The target is an Arc family DNA-binding protein from Enterobacteriaceae.

Target sequence: MKVRDIAPYGVRMPSDLKEKIQEQAKAHGRSMNAEIVQILEESFEGYSGEGEGNDEDLIKLYEQQIEAMKSVIDLQEKSFNLATEQIALLKLHYKMATGVDIQDFLNKTVNYKEIAERHGLKNEDKEP

Starting minibinder sequence: MDKTLEELFKELEERIVESFFGSAEIKIKLNGDPEDVDDAKKYALRQSRENSKILRKILKKLRS

In silico complex, binder last:
């Protein structure tokens, strides 16, 4: 595409930007117009090409984040399930040894609602 | 420390319930940042260890 066959398009730019482009054009051995066109073309190519490579890196990062979150959730579930099973067996042992259901005492003395509220789970009993 | 069986059961029950709701809070805040994930894992393991200490105290008292 030849420059002389294209009608000019007027662009206002700060003088320091103009000087910067002029210096770069001189360094590259081409006209100011050719330098501007090249910079714009590289900007659009960089967006497209870098976006493709960045998309793969971004997907890999998300997969790593998901796997890390799954690892934490799995550890928390195993720890909670184990503790729940262990205390249930101890509660049963207590009932066999004493004849008393310790859960009646726990229901009266443990403030389950207050504990939930400390973790920002106020009037919403629904969890994701 | 000479806690009663009732006090030990209460302490253990409160820790388990705290762990359940604390885990829900962590899920809401997690976005996969490696430092936050590592801290959450260390917290979960520490809670398991502390729970085990109380469990052993209860078991010892029940068997005596």
């Amino acid at each position: 595409m030849k420059v002389r066959d294209i009608a000019p398009y007027g662009v206002r730019m700060p003088s320091d930007l103009k000087e910067k482009i002029q210096e770069q054009a001189k360094a590259h051995g081409r006209s100011m117009n050719a330098e501007i066109v090249q910079i714009l073309e590289e900007s659009f190519e960089g967006y497209s090409g870098e976006g493709e490579g960045n998309d793969e890196d971004l997907i890999k990062l998300y997969e790593q984040q998901i796997e890390a979150m799954k690892s934490v959730i799995d550890l928390q579930e195993k720890s909670f399930n184990l503790a729940t099973e262990q205390i249930a067996l101890l509660k049963l042992h207590y009932k066999m040894a004493t004849g008393v259901d310790i859960q009646d005492f726990l229901n009266k003395t443990v403030n389950y609602k207050e504990i939930a509220e400390r973790h920002g789970l106020k009037n919403e009993d629904k969890e994701p | 420390m000479d806690k009663t069986l009732e006090e030990l059961f209460k302490e253990l029950e409160e820790r388990i319930v705290e762990s359940f709701f604390g885990s829900a809070e962590i899920k809401i805040k997690l976005n996969g940042d490696p430092e936050d994930v590592d801290d959450a894992k260390k917290y979960a393991l520490r809670q398991s260890r502390e729970n085990s200490k109380i469990l052993r105290k209860i078991l010892k008292k029940l068997r005596s």

All structures and binding outcomes here are computed predictions, and none has been measured.

## Step 1: Position 18

If the binder's first helix takes the change E to D at position 18, the starting design is predicted to be far outperformed. Like the glutamate, D18 touches target I115, forms a salt bridge with R118 and hydrogen bonds to H119. It trades the nonpolar contact with H119 for a backbone hydrogen bond. The shorter side chain may hold the same charge in a better position. This variant becomes the working design.

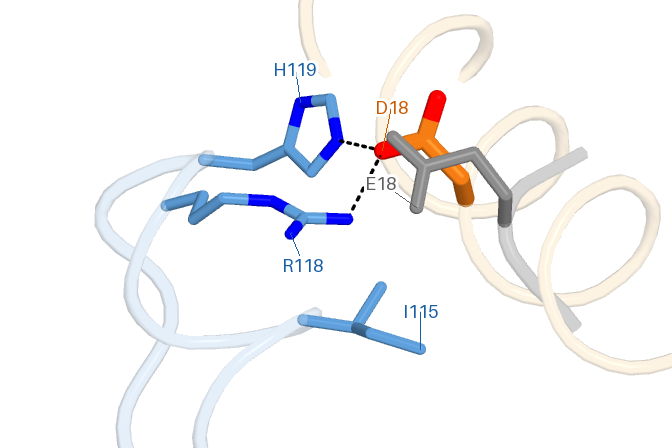
E to D at position 18 beside target I115, R118 and H119, with the old side chain gray, the new one orange and the target's residues blue. The close-ups each come from a single predicted structure, whose polar contacts are dashed; the text counts only contacts that most of the models share.

## Step 2: Positions 48 and 53

Changing S to G at position 48 and K to E at position 53 likely disfavors complex formation strongly in the model. In the binder's second helix, residue 48 only grazes target S79 and residue 53 has no lasting contact, before or after. Elsewhere, binder V37 and A40 lose target V72, while K27 exchanges Q76 for a salt bridge with E77. Glycine may loosen the helix, though the charge reversal could also contribute. Neither change is kept.

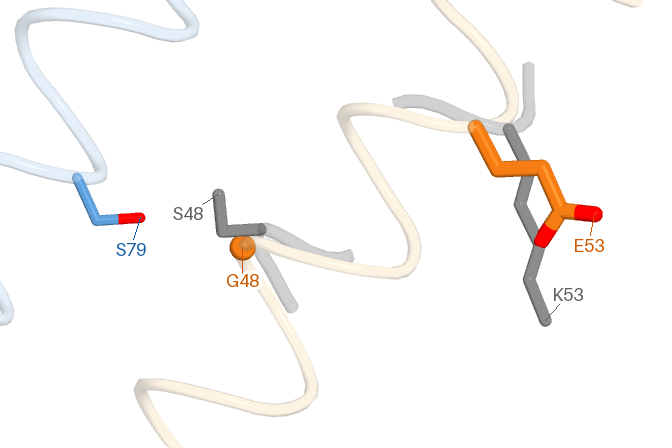
S to G at position 48 and K to E at position 53, with target S79.

## Step 3: Positions 14 and 36

In this model, E to V at position 14 with D to A at position 36 appears to leave the binder much worse at binding. V14 meets target V110 and I115 as the glutamate did, and residue 36 stays clear of the target. Binder L30 and V37 lose target V72, and K27 loses Q76, although contacts at the changed sites do not explain why. The working design stands.

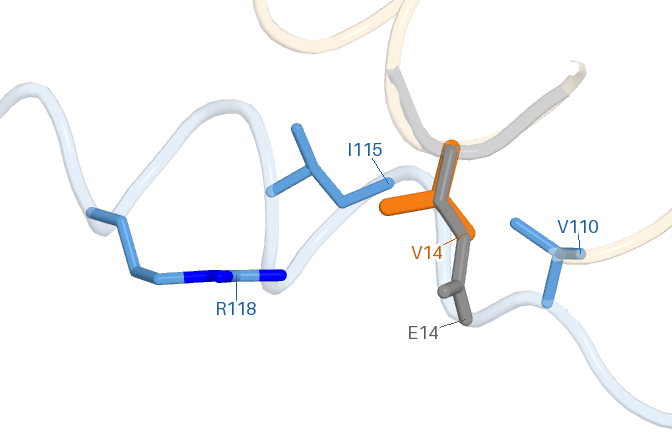
E to V at position 14, with target V110, I115 and R118.

## Step 4: Positions 25 and 30

Changing E to D at position 25 and L to W at position 30 is predicted to impair binding. D25 still touches target H119 but loses the hydrogen bond. In the binder's loop, L30 lies against target M69 and V72, whereas W30 meets Q65, I66 and M69. Binder V37 and A40 also move from V72 to M69, suggesting that the large ring displaces this end of the binder. Both changes are dropped.

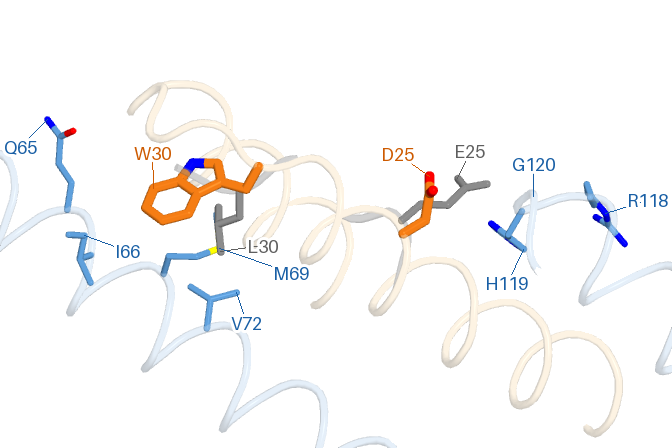
L to W at position 30 and E to D at position 25, with target Q65, I66, M69, V72, R118, H119 and G120.

## Step 5: Positions 16 and 23

When I to W at position 16 and S to T at position 23 enter the working design, predicted binding is greatly weakened. I16 fits against target F80, A83 and I87. Tryptophan loses A83 and adds a hydrogen bond to T84, while binder F9 loses I87. T23 retains serine's contact with target Q76. The indole may be too bulky for this patch, but its effect is not isolated. The pair is discarded.

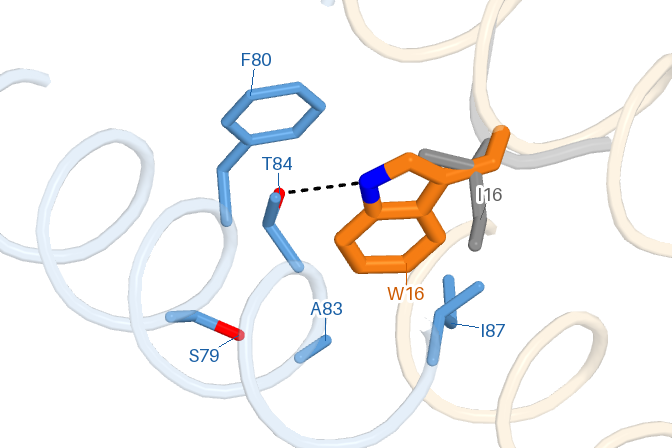
I to W at position 16, with target S79, F80, A83, T84 and I87.

## Step 6: Position 21

If F to Y at position 21 goes ahead, the working design is expected to be roughly matched. Both rings lie against target A116, H119 and L121. Tyrosine gains a hydrogen bond to N123 but gives up I115, and binder E13 loses target V110. The site seems to tolerate a hydroxyl without profiting from it. The working design retains F21.

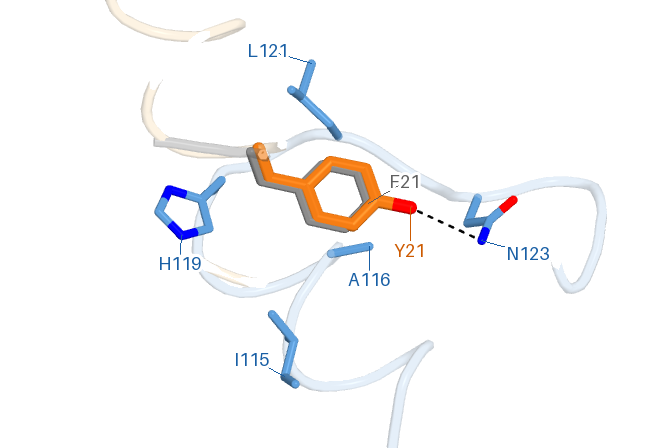
F to Y at position 21, with target I115, A116, H119, L121 and N123.

## Step 7: Positions 44 and 51

Changing A to S at position 44 and N to W at position 51 is expected to disfavor complex formation. S44 preserves alanine's contact with target L75. Where N51 only brushes target A83, W51 covers S79, F80 and A83. However, binder I16 loses F80 and A83, and F9 loses I87. The tryptophan may be competing for surface that the first helix already occupies. Neither change is retained.

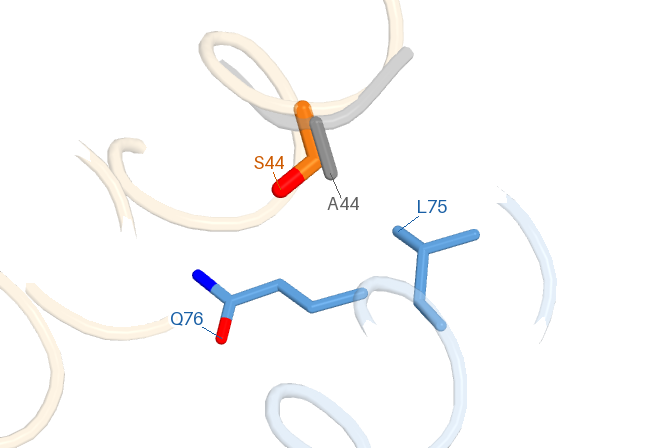
A to S at position 44, with target L75 and Q76.

## Step 8: Position 30

In this model, L to Q at position 30 appears to make the binder much worse at binding. Glutamine keeps target M69 but loses V72. Binder K41 also loses its hold on target S71, including the hydrogen bond, and K27 loses Q76. Since tryptophan likewise misses V72, the methionine and valine patch seems to suit a moderately sized aliphatic side chain. L30 stays.

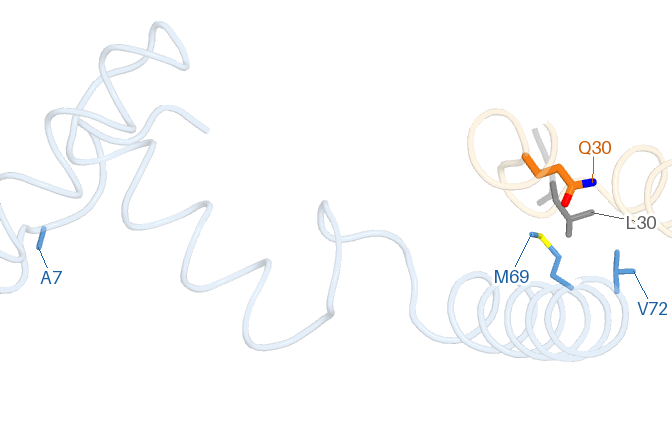
L to Q at position 30, with target A7, M69 and V72.

## Step 9: Positions 23 and 62

Changing S to Q at position 23 and L to H at position 62 severely impairs predicted binding. The longer Q23 leaves target Q76 for E77 and F80. Near the end of the second helix, L62 contacts target H93 and Y94, but the more polar histidine keeps only H93. Binder L30 and V37 also lose target V72. Either change could be responsible, and both are set aside.

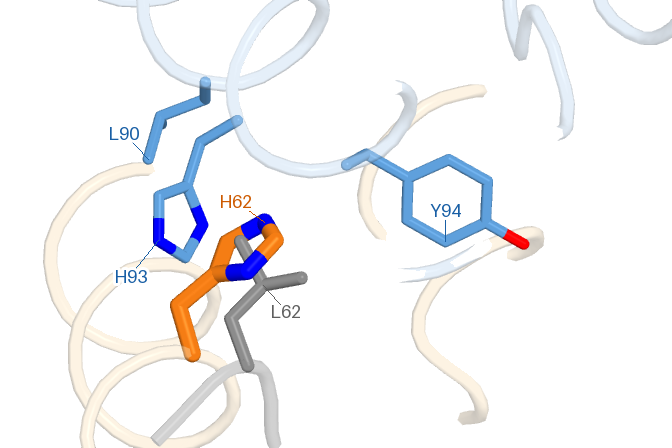
L to H at position 62, with target L90, H93 and Y94.

## Step 10: Positions 25 and 59

With E to F at position 25 and L to G at position 59, binding is predicted to be far weaker. F25 cannot form glutamate's hydrogen bond to target H119 and hardly reaches that residue. Position 59 only skims target L90 in either form, but glycine could destabilize the second helix. Both replacements of E25 lose the hydrogen bond, which suggests that it matters, although neither is tested alone. The working design is unchanged.

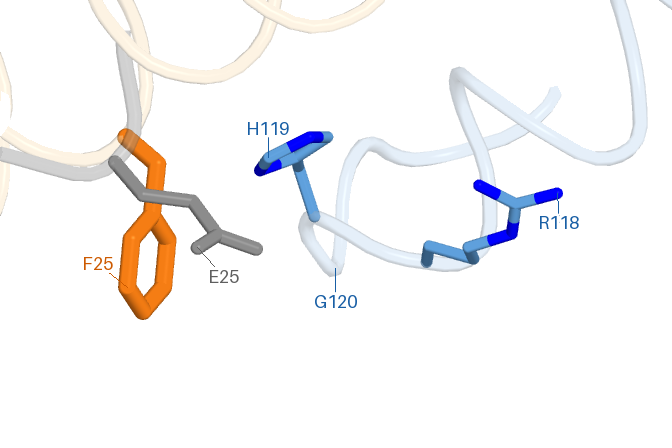
E to F at position 25, with target R118, H119 and G120.

## Step 11: Positions 21 and 31

If F to Y at position 21 and N to T at position 31 go ahead together, the working design is predicted to be outperformed. Here Y21 keeps all of phenylalanine's partners, target I115, A116, H119 and L121. In the loop, N31 grazes target Q65 and M69, and T31 only M69. Because tyrosine alone is about neutral, the gain seems to require T31, by itself or in combination, though its faint contact offers no explanation. Both changes join the working design.

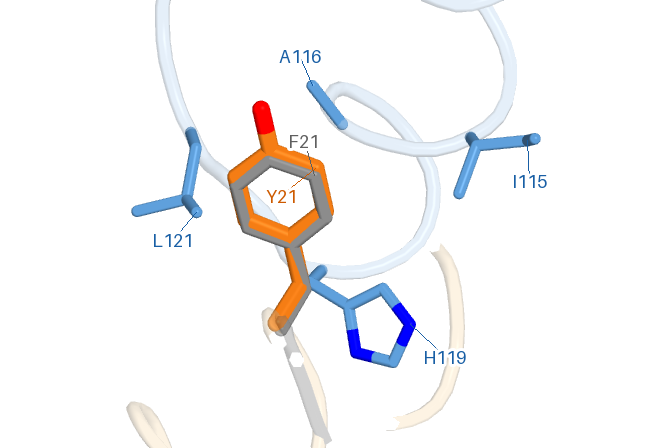
F to Y at position 21, with target I115, A116, H119 and L121.

## Step 12: Position 22

Changing G to T at position 22 likely leaves modelled complex formation about the same. Both residues sit at the fringe of the interface, scarcely meeting target H119. Binder E6 gains target I102 and L30 gains I73, while S23 and K27 lose Q76 and D18 loses its backbone hydrogen bond to H119. These shifts may offset one another. G22 remains.

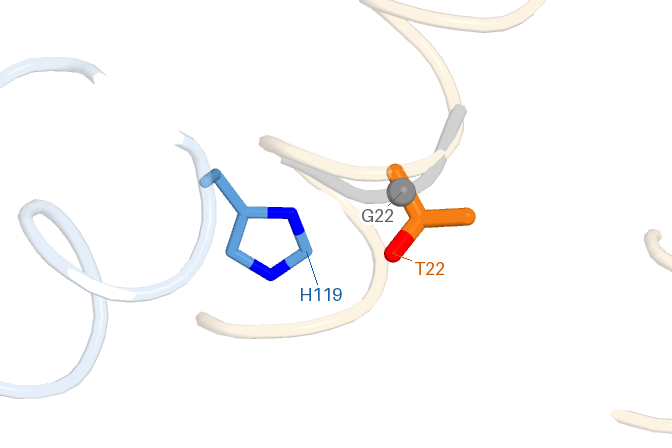
G to T at position 22, with target H119.

## Step 13: Positions 21 and 26

In this model, Y to W at position 21 with I to Y at position 26 appears to leave the binder worse at binding. W21 retains target A116 and H119 but loses I115 and L121, so this site may accommodate a single ring better than a fused one. Residue 26 is only marginally in contact with target Q76 either way, though Y26 could share the blame. Neither change is adopted.

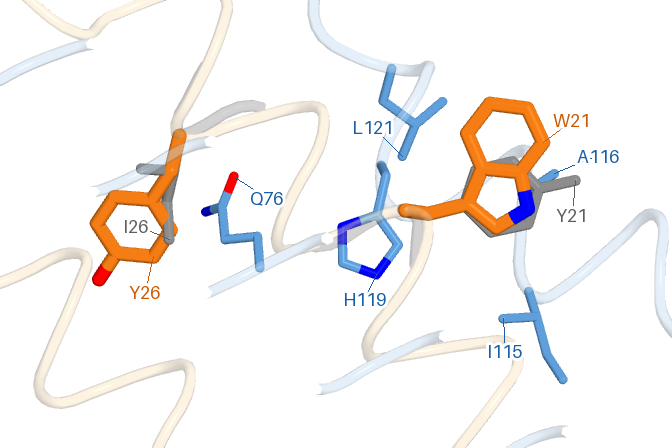
Y to W at position 21 and I to Y at position 26, with target Q76, I115, A116, H119 and L121.

## Step 14: Positions 27 and 40

Changing K to R at position 27 and A to N at position 40 is expected to impair binding substantially. R27 keeps target I73 but loses Q76. A40 rests against target V72, which the larger, polar asparagine hardly meets. The binder's pose shifts, and its Y21 loses target I115. A poor fit near V72 and Q76 may thus be felt across the interface. The working design stands.

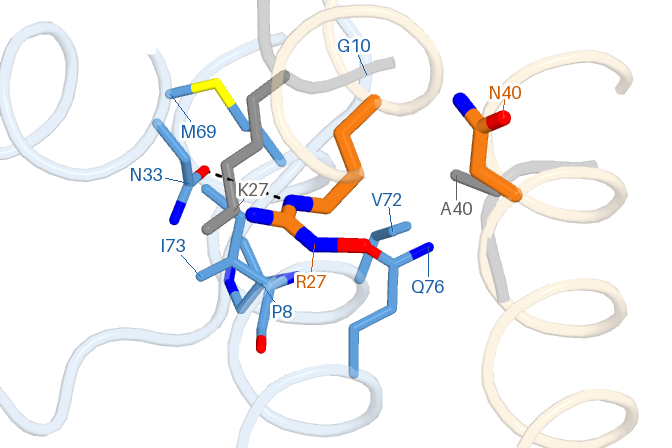
K to R at position 27 and A to N at position 40, with the old binder laid onto the new pose beside target P8, G10, N33, M69, V72, I73 and Q76.

## Step 15: Positions 32 and 58

When G to A at position 32 and I to A at position 58 are introduced, modelled binding is greatly weakened. A32 loses glycine's light contacts with target Q65 and M69, and A58 is too short to maintain isoleucine's packing against L90. Binder V37 also loses target V72. Restricted loop geometry and lost hydrophobic contact are both plausible causes. The pair is rejected.

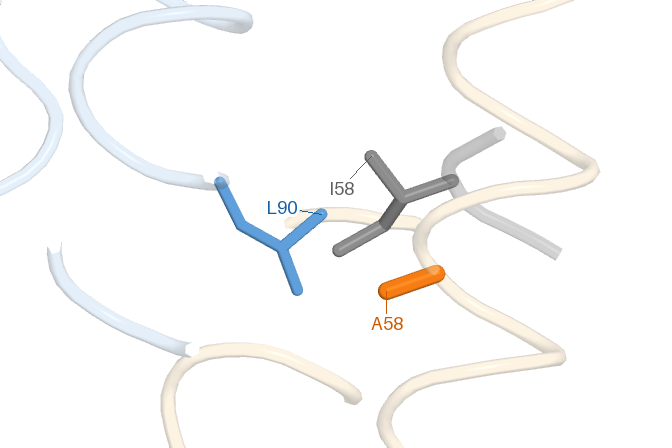
I to A at position 58, with target L90.

## Step 16: Positions 32 and 58

If G to L at position 32 and I to F at position 58 go ahead, the working design is predicted to remain by far the better binder. G32 lies close to target Q65 and M69, and I58 against L90, but the variant cannot be placed reliably, so its contacts are unknown. Added bulk at either site could be at fault. Neither change is kept.

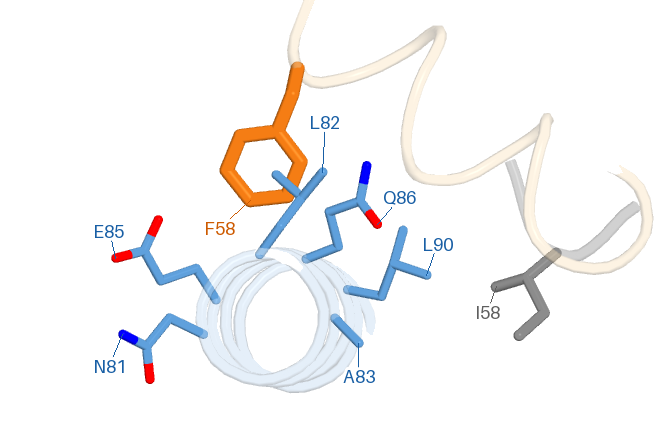
I to F at position 58, with the variant laid onto the earlier design's pose beside target N81, L82, A83, E85, Q86 and L90.

## Step 17: Positions 32 and 41

Changing G to F at position 32 and K to A at position 41 is predicted to disfavor complex formation strongly. F32 finds no stable partner. K41 hydrogen bonds to target S71 and lays its long chain along S71, V72 and L75, whereas alanine only grazes V72. Binder D18 also loses its salt bridge to target R118. Every replacement of G32 accompanies a large predicted loss, so the loop may need glycine's flexibility, although a second change is always present. Both changes are dropped.

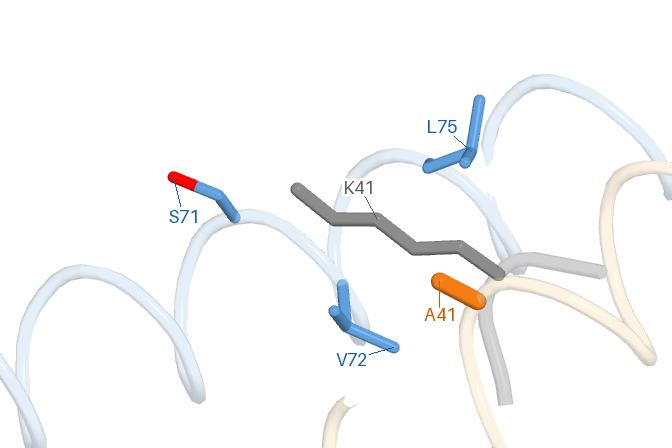
K to A at position 41, with target S71, V72 and L75.

## Step 18: Positions 13 and 55

In this model, E to A at position 13 with L to F at position 55 appears to leave binding no better or worse. Alanine keeps target L106 but gives up the salt bridge to K91, the hydrogen bond to Y112 and packing against V110 and Y112. F55 adds target L89 to leucine's Q86 and L90, and new backbone hydrogen bonds link binder S23 to Q76 and A44 to S79. Either these gains compensate or E13 matters less than its contacts suggest. The working design is retained.

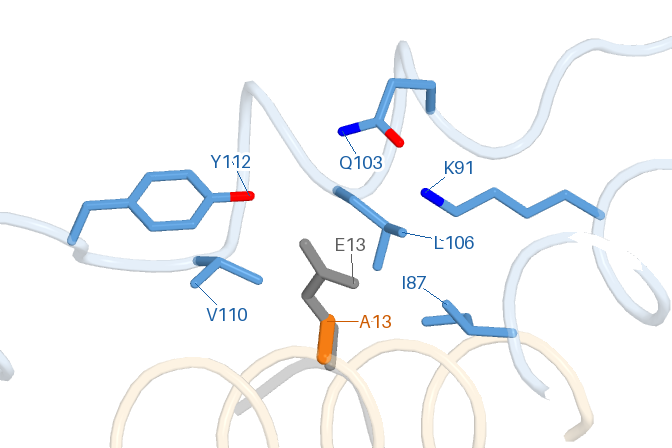
E to A at position 13, with target I87, K91, Q103, L106, V110 and Y112.

## Step 19: Positions 27 and 44

Changing K to Q at position 27 and A to T at position 44 is predicted to improve binding. Q27 keeps target I73 and replaces lysine's packing against Q76 with a hydrogen bond. T44 keeps target L75 and both touches and hydrogen bonds to Q76. That glutamine's amide can donate and accept hydrogen bonds, so neutral polar partners from both binder helices plausibly suit it. The credit cannot be divided, and both changes are carried forward.

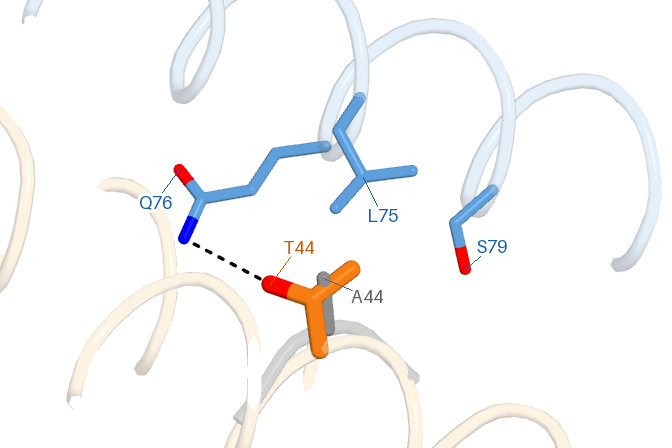
A to T at position 44, with target L75, Q76 and S79.

## The resulting design

The best design carries D18, Y21, Q27, T31 and T44. It has a confidently modelled interface and is predicted to bind far better than the starting design.

Final sequence: MDKTLEELFKELEERIVDSFYGSAEIQIKLTGDPEDVDDAKKYTLRQSRENSKILRKILKKLRS

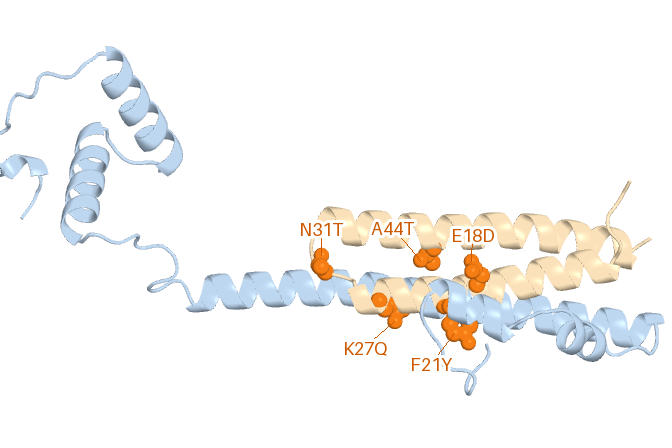
The whole final complex, with the target pale blue, the binder pale orange and the side chains that differ from the start as orange spheres.

## What the target wants from a binder

The predictions favor a largely hydrophobic interface with well-placed polar contacts. Binder F9, L12, I16 and F20 cover the target surface around F80, A83, I87 and L90, while L55, I58 and L62 line the stretch from Q86 to Y94. Several of these positions are never varied, so their roles rest on modelled contacts alone.

Around target I115 to L121, the predictions favor aspartate at binder position 18, facing R118 and H119, and phenylalanine or tyrosine at 21. Glutamate at 25 appears useful for reaching H119.

Around target M69 to Q76, they favor leucine at binder position 30, with V37, a small A40 and the long K41 gathered about V72. Lost contact with V72 recurs among the variants predicted to bind worse. Q27 and T44 are favored together as partners for Q76, and the loop fares best with T31, tested alongside Y21, and G32.

The clearest thing to avoid is a polar glutamine at position 30. With less certainty, because the changes come in pairs, the predictions also disfavor tryptophan at 16, 21, 30 or 51, new glycines in the second helix, replacing G32, and trimming K41 or I58 to alanine.